A nanobody against a Paenibacillus diguanylate cyclase

The starting design is a nanobody that sits against a mostly helical face of a diguanylate cyclase from Paenibacillus, using its framework as well as its CDR loops. All structures and binding effects here are computational predictions, with no experimental measurements behind them.

Target sequence, possibly a single domain of the enzyme: MQSGTLIIDIDDFRSYNAAYGLQGGDLCLQWIGEVLTVVSEQHNALISRLRGGTFMLKLKNTTSQYSAKLAEEIRQHVLALQIQRESSGPSGVVTVSVGGAVQVPDENSNASELIEKASRALAQAKSEGKNRAIVV

Starting nanobody: QVQLVETGGGLVQPGGSLKLSCAASGSTISSYVVGWYRQAPGKQRELVATMLTYGGTLSEDSVKGRFTISRDNAKNTVYLQMNSLKPEDTAVYYCNAVELGPDGENYWGQGTQVTVSS

The predicted pose of the binder on its target:
Amino acid sequence: MQSGTLIIDIDDFRSYNAAYGLQGGDLCLQWIGEVLTVVSEQHNALISRLRGGTFMLKLKNTTSQYSAKLAEEIRQHVLALQIQRESSGPSGVVTVSVGGAVQVPDENSNASELIEKASRALAQAKSEGKNRAIVV
Amino acid sequence: QVQLVETGGGLVQPGGSLKLSCAASGSTISSYVVGWYRQAPGKQRELVATMLTYGGTLSEDSVKGRFTISRDNAKNTVYLQMNSLKPEDTAVYYCNAVELGPDGENYWGQGTQVTVSS
């Protein structure tokens, strides 16, 4: 029995906000947050918004394979929203990068280790070109 | 390969209703993410409502409670029921269907005009 965490981050959200203002950025967050809420309910996951364009999903009973499929599903659903972003980004629409990790629960500091691993996976996803999911 | 054709637009008075249809041909879209978008003159196209692969639906705040997206897989058709129409709903409405996956395709219809005016 493994626990998992996915960290979802909107690609180039600072430049999106610069181009579309705070109201545009808030609408973008609203759409993505609603997608994540629906997906999390479907997968019995707990969603939270961290800050800026970053969200976290917690999975109580998962595997690396299941978590990777969910991370890719999230990426694809956000892409399918077709939220326009003119003149920036490789696809011309808003995308997210997802980093995830799984581990066997430990009684003490395993939550912070899990989040660290997911954060490193997210950084890797961004360094490899964004708009992708990596689960370790 | 998938072609989308919107129908059901027209002129309607404020407070009226319209039902838009988006008929798909070429391939079935039952597993696609589908959505309705609108573009008013001089504005960017904006997402109005979408239906995810699980059947969950999302709508823009300004149309919540008034517009409902649905689909009929047997007819390969997506709908937008529009109630309590307002002048600010005046726009060209486009249907969109997106196949998920690494080779997924993105399809748009030609649009149908909705005009809300007395």
């Amino acid at each position: 029995m493994q626990s998992g965490t996915l960290i979802i981050d909107i690609d180039d959200f600072r430049s999106y906000n610069a181009a579309y203002g705070l109201q545009g950025g808030d609408l973008c967050l609203q759409w993505i947050g609603e997608v994540l809420t629906v997906v999390s309910e479907q997968h019995n996951a707990l969603i939270s918004r961290l800050r800026g364009g970053t969200f976290m999903l917690k999975l109580k009973n998962t595997t690396s394979q299941y978590s990777a499929k969910l991370a890719e599903e999230i990426r694809q659903h956000v892409l399918a929203l077709q939220i326009q972003r003119e003149s920036s980004g490789p696809s011309g629409v808003v995308t997210v990068s997802v980093g995830g990790a799984v581990q066997v629960p430990d009684e003490n500091s395993n939550a912070s280790e899990l989040i660290e691993k997911a954060s490193r996976a997210l950084a890797q996803a961004k360094s490899e070109g964004k708009n992708r999911a990596i689960v370790v | 390969q998938v072609q989308l054709v919107e129908t059901g637009g027209g002129l309607v008075q404020p407070g009226g209703s319209l039902k838009l249809s988006c008929a798909a041909s070429g391939s079935t879209i039952s597993s696609y993410v589908v959505g309705w978008y609108r573009q008013a003159p001089g504005k960017q196209r904006e997402l109005v409502a979408t239906m995810l692969t699980y059947g969950g639906t999302l709508s823009e705040d300004s149309v919540k409670g008034r517009f409902t997206i649905s689909r009929d897989n047997a007819k390969n058709t997506v709908y937008l029921q529009m109630n309590s129409l307002k002048p600010e709903d005046t726009a060209v409405y486009y249907c969109n269907a997106v196949e998920l996956g690494p080779d997924g395709e993105n399809y748009w219809g030609q649009g149908t005009q909705v005009t809300v005016s007395s």

Numbering runs sequentially along each chain and follows no antibody scheme. In the binder's CDR2, L52 rests on target V38 and H77, Y54 on V39 and Q42, and L58 on W31, E34 and V35. Binder V33 in CDR1 and V98 in CDR3 meet target A80, while L100 and the backbone of G101 engage target Q76. From the framework, L47 covers target W31 and L81, and K64 forms a salt bridge with target E34.

What happens when the binder takes Y54L in CDR2 together with V98I in CDR3? The pair is expected to reduce affinity. Leucine removes the aromatic ring that lay against target V39 and Q42, and isoleucine adds bulk where valine met target A80. The candidate cannot be placed reliably on the target, and neither swap can be blamed alone. The starting sequence remains the working design.

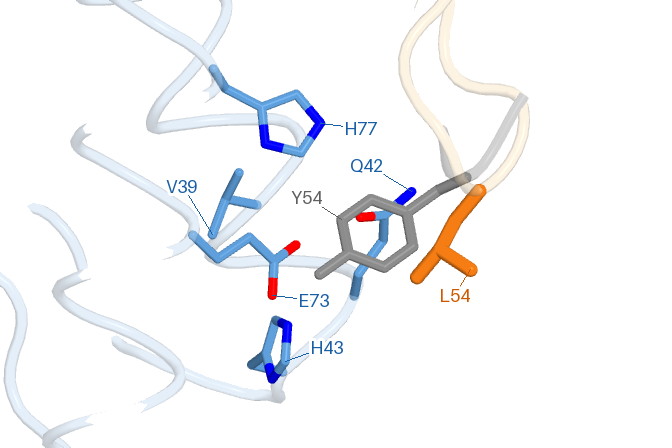
Y54L is shown near target V39, Q42 and H77, with the old side chain gray, the new one orange and target residues blue. Here and below, any dashes link polar atoms that lie close in one sampled model; the description keeps to bonds found in a majority of the models.

How does L52Y fare in CDR2? It is strongly disfavored by the calculation. The leucine fits against target V38 and H77, whereas the tyrosine version finds no dependable binding position. A reasonable inference is that a long, rigid ring with a polar tip cannot reproduce leucine's fit.

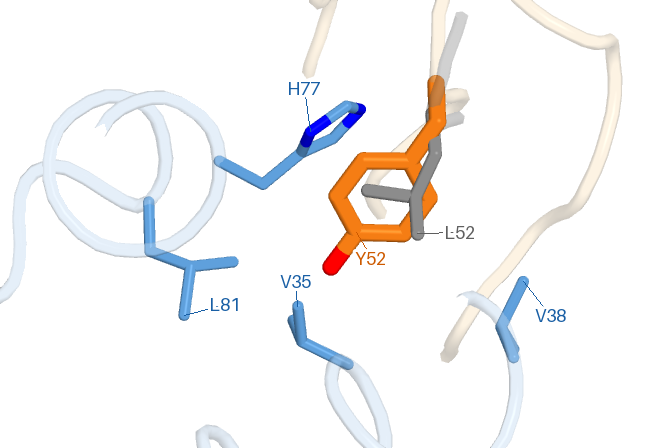
L52Y is laid onto the earlier design's pose beside target V35, V38, H77 and L81.

And what about serine at the same place, L52S? This brings a large predicted loss, again with an uncertain pose. Serine is small and polar, with little surface to offer target V38 and H77. Since both a larger and a smaller residue do badly, the site appears to want leucine's particular size and nonpolar character. L52 stays.

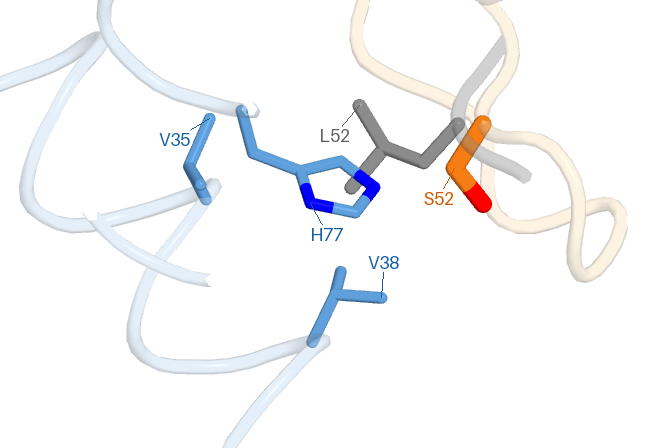
L52S is overlaid on the earlier pose near target V35, V38 and H77.

What does Y54H do on its own? Predicted affinity is essentially unchanged. Histidine keeps the contact with target Q42 and gives up the one with V39. A smaller aromatic ring can apparently do much of tyrosine's job, but the working design keeps Y54.

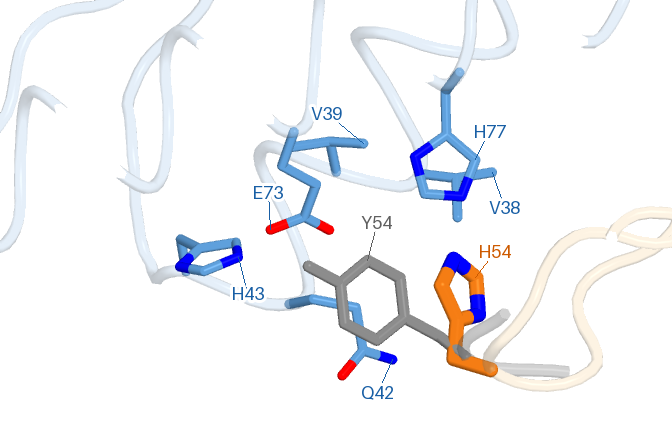
Y54H appears among target V38, V39, Q42, H43, E73 and H77.

Suppose CDR2 receives both Y54R and L58Y: which way does the prediction move? It moves to a large loss, and the candidate is set aside. A flexible, charged chain replaces the ring beside target V39 and Q42, while a bulkier ring replaces the leucine on target W31, E34 and V35. Either could disturb the fit, and there is no trustworthy structure to tell them apart.

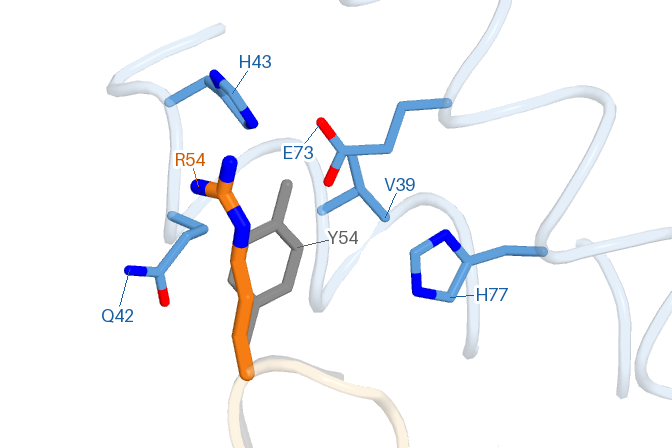
Y54R is placed on the earlier pose beside target V39, Q42, H43 and E73.

What follows from two acidic swaps in CDR2, Y54D and G56E? Together they are expected to reduce affinity sharply. The binder gives up its ring against target V39 and Q42, and a glycine that only grazed target V38 becomes large and charged. Putting carboxylates near valines may be costly because they must shed water, although the binding arrangement is too uncertain to confirm this.

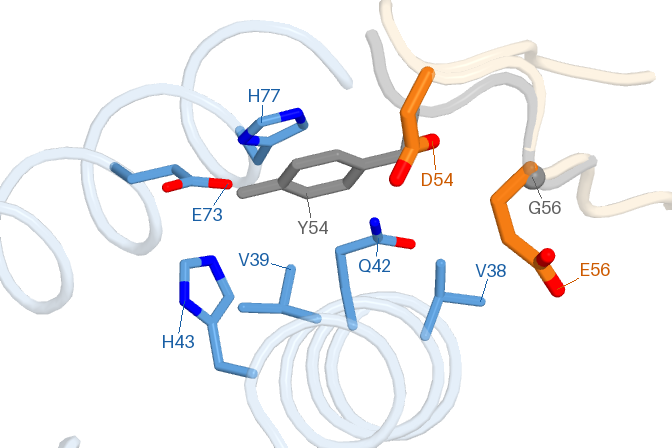
Y54D and G56E are superimposed on the earlier pose near target V38, V39, Q42 and E73.

How is L58N received? The calculation disfavors it heavily and yields no convincing complex. Binder L58 lies across target W31, E34 and V35. Asparagine is similar in size but ends in a polar amide, so the result suggests that this patch needs a hydrophobic partner. The leucine is retained.

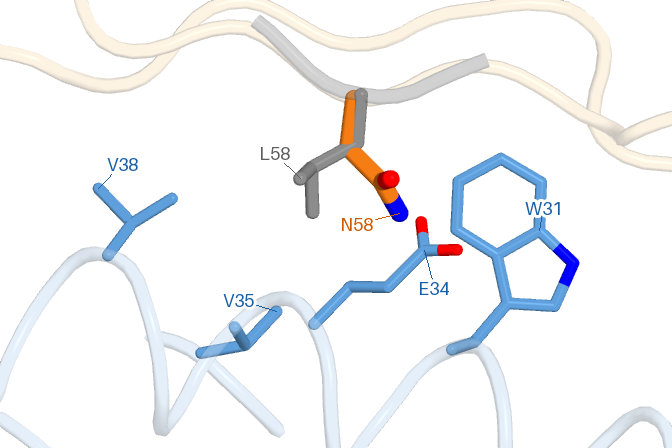
L58N is laid onto the earlier pose against target W31, E34, V35 and V38.

What should we expect from T50P in CDR2 with L100V in CDR3? The answer is a large predicted loss. Binder T50 only brushes target W31 and L81, but proline restricts the backbone and removes its amide hydrogen. Valine shortens the side chain that reached target Q76. With two swaps and no settled pose, the cause remains open.

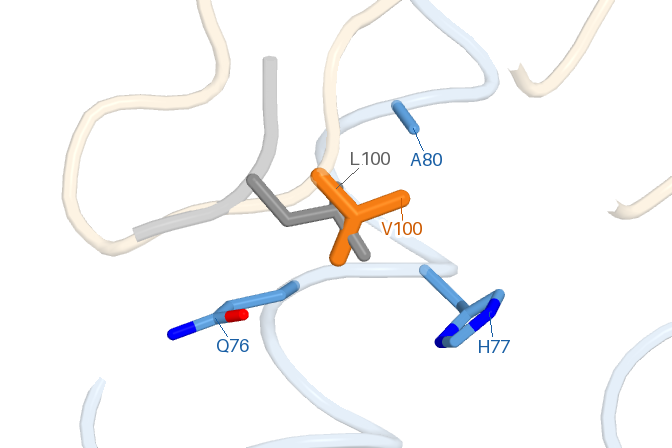
L100V is shown with target Q76, H77 and A80.

What if that CDR3 position changes alone, as L100S? Affinity is expected to fall steeply, and the model no longer places the binder with confidence. Leucine lies against target Q76, and serine probably cannot cover the same surface. Even a polar residue such as glutamine has methylene groups that a nonpolar neighbor can use. L100 stays.

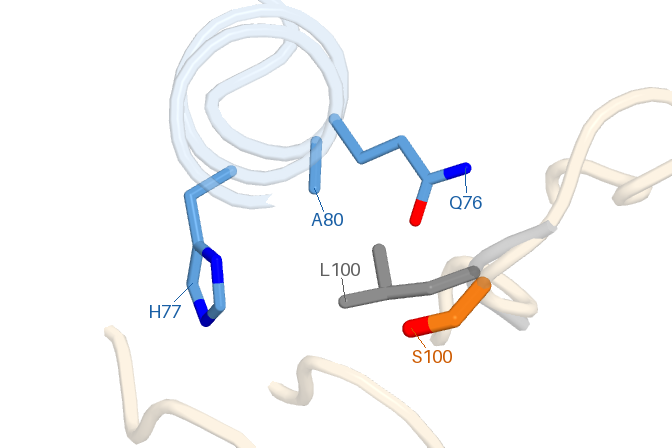
L100S is overlaid on the earlier pose near target Q76, H77 and A80.

How do V33L in CDR1 and Y54P in CDR2 perform together? They are strongly disfavored by the calculation. Leucine might crowd target A80, where valine already makes contact, while proline removes the aromatic surface against target V39 and Q42 and may distort the loop. Both explanations are tentative, since the swaps come together and their new contacts cannot be determined.

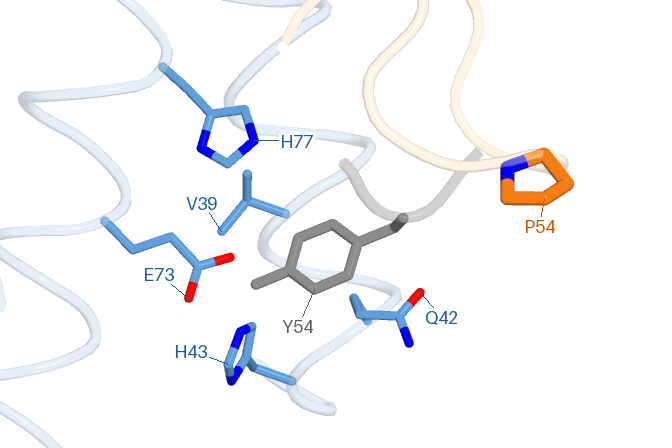
Y54P is set on the earlier pose beside target V39, Q42, H43 and H77.

What comes of G104V in CDR3? It is expected to enhance affinity. Glycine had no lasting contact with the target, whereas valine rests on target Q76 and L79. Nearby, the backbone of binder P102 gains a hydrogen bond to target R75, and binder N106 loses its hydrogen bond to target Q82. The added nonpolar contact, perhaps with a small adjustment of the loop, seems to outweigh that loss. This candidate becomes the working design.

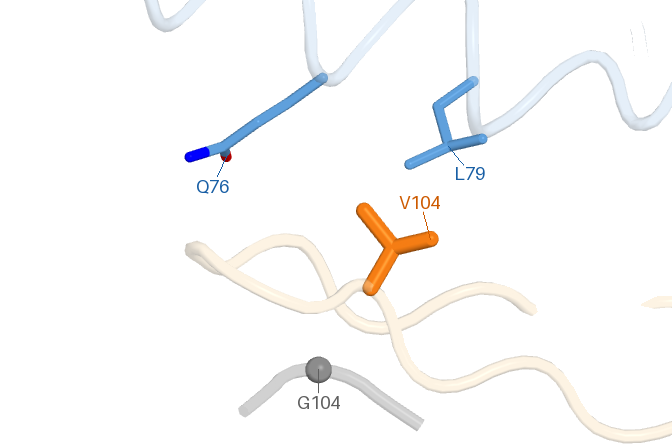
G104V is shown beside target Q76 and L79.

On this background, what does Y54D do alone? It gives a predicted loss. In the working design, tyrosine lies against target V39 and Q42 and also hydrogen bonds to target H43 and E73. Aspartate engages only Q42, through contact and a hydrogen bond, and the return of the bond between binder N106 and target Q82 does not make up the difference. Given that histidine was tolerated earlier, a ring seems to suit this site better than a short acid. Y54 is kept.

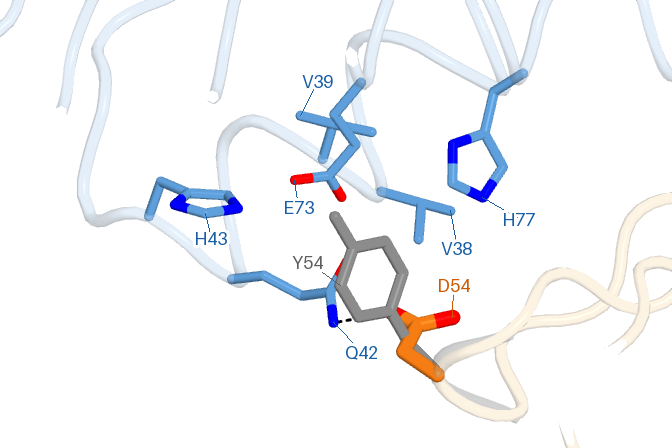
Y54D appears with target V39, Q42, H43, E73 and H77.

Where do T53I in CDR2 and V98E in CDR3 take us? They lead to a large predicted loss, with no reliable placement of the binder. Isoleucine lacks the hydroxyl of T53, a residue that hydrogen bonds to target H77, and glutamate brings a charge to the nonpolar contact with target A80. Each is a plausible cost, but their effects cannot be separated. Neither is carried forward.

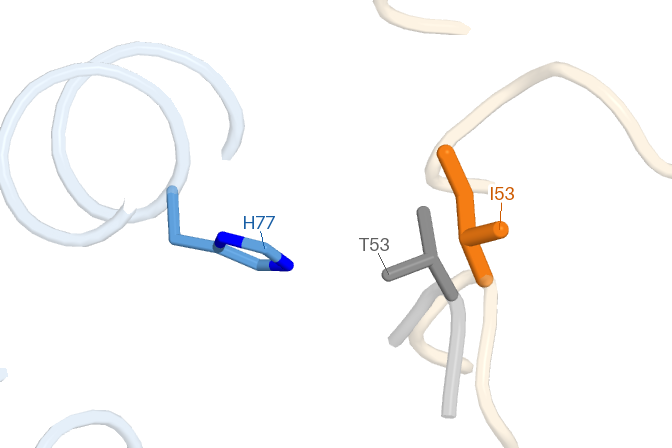
T53I is laid onto the earlier pose next to target H77.

How does the design respond to N96S at the base of CDR3? Predicted affinity holds about level. Asparagine only skims target A80 and Q82, and serine makes no persistent contact, so there appears to be little at stake. Binder N106 regains its hydrogen bond to target Q82 without evident benefit, and the working design keeps N96.

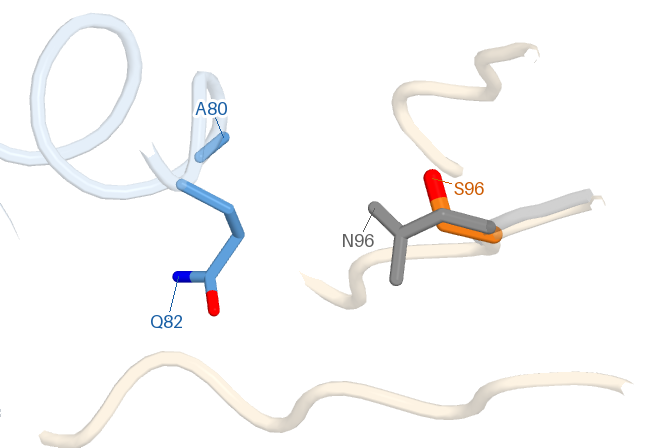
N96S is shown near target A80 and Q82.

What is the effect of G56A in CDR2? The swap is favored by the calculation. In the working design this glycine has no stable contact with the target, while alanine's methyl group settles against target V38. The likely benefit is a little more buried nonpolar surface, possibly helped by a less flexible loop. G56A joins G104V in the working design.

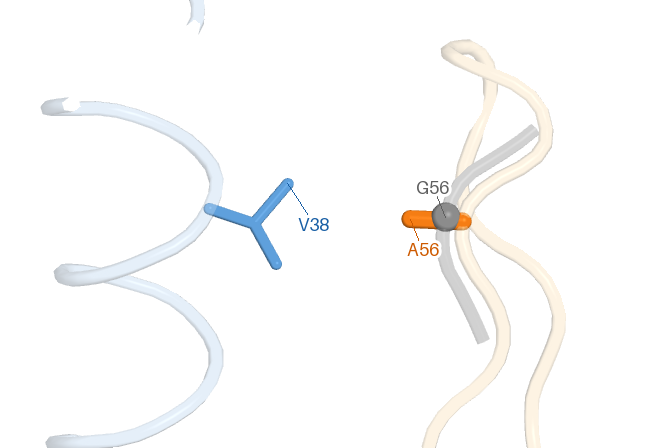
G56A is shown next to target V38.

What happens when V98A and G101S enter CDR3 together? The result is a predicted gain, and both are carried forward. Alanine still touches target A80, and serine preserves the backbone hydrogen bond to target Q76, so these contacts alone do not explain the change. Elsewhere, binder V104 now reaches target A80, and binder Y54 picks up its hydrogen bond to target H43, which comes and goes between models. The loop may seat better, but neither swap can claim the credit alone.

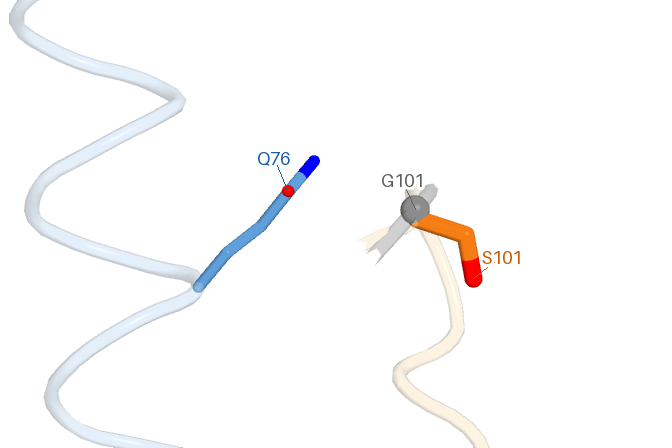
G101S is shown with target Q76.

What does S59R do in CDR2? It is about neutral in the calculation. Arginine could in principle pair with target E34 or lie on the ring of W31, yet it makes only glancing contact with them, just as serine does. A new contact between binder Q44 and target Q84 brings no clear advantage, and S59 stays.

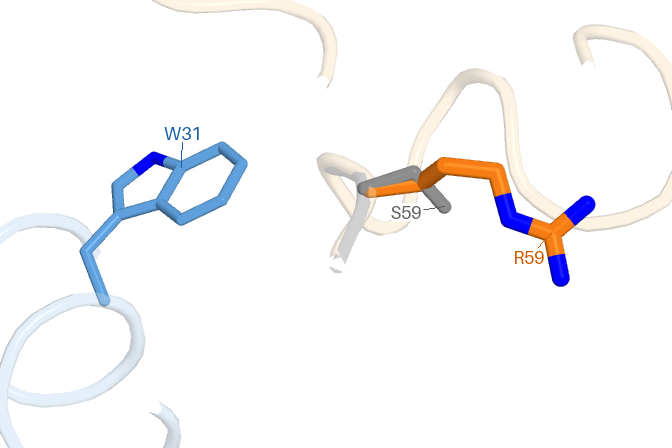
S59R is shown beside target W31.

The best design overall carries G56A, V98A, G101S and G104V. It represents a large predicted gain over the start, and its interface is modelled with confidence.

Final nanobody: QVQLVETGGGLVQPGGSLKLSCAASGSTISSYVVGWYRQAPGKQRELVATMLTYGATLSEDSVKGRFTISRDNAKNTVYLQMNSLKPEDTAVYYCNAAELSPDVENYWGQGTQVTVSS

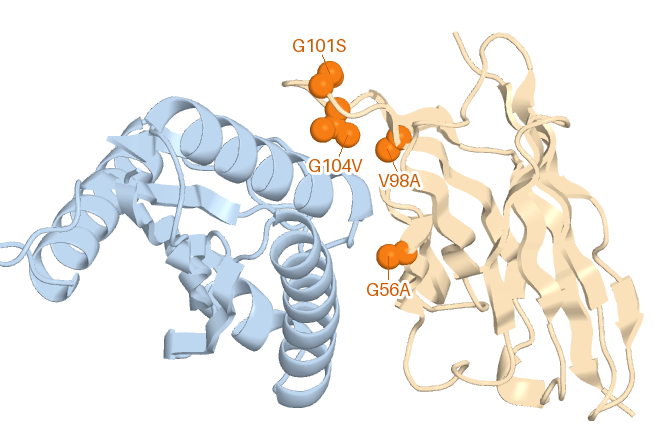
The whole final complex is shown with the target pale blue, the binder pale orange and the side chains that differ from the start as orange spheres.

So what does this target want from a binder? The predictions favor well-fitted nonpolar side chains along its helices. The clearest cases are binder L52 against target V38 and H77, L58 against W31, E34 and V35, and L100 against Q76 and H77. At binder position 54 they favor a ring: tyrosine combines broad contact with hydrogen bonds to target H43 and E73, and histidine does about as well in the starting design. They also favor modest hydrophobic additions where glycine left surface unused, with binder A56 on target V38 and V104 on target Q76, L79 and A80. Binder A98 and S101 are supported as a pair.

Around this core, the final model has hydrogen bonds from binder T53 to target H77 and from the CDR3 backbone to target R75 and Q76. In the framework, Y37 and L47 meet target L81, and K64 pairs with target E34, though no swap tests those contacts.

The predictions argue against small polar residues at binder positions 52, 58 and 100, tyrosine at 52, and aspartate at 54. Candidates with proline at 50 or 54, or glutamate at 56 or 98, are also disfavored, but each carries a second swap, so those cautions are less certain.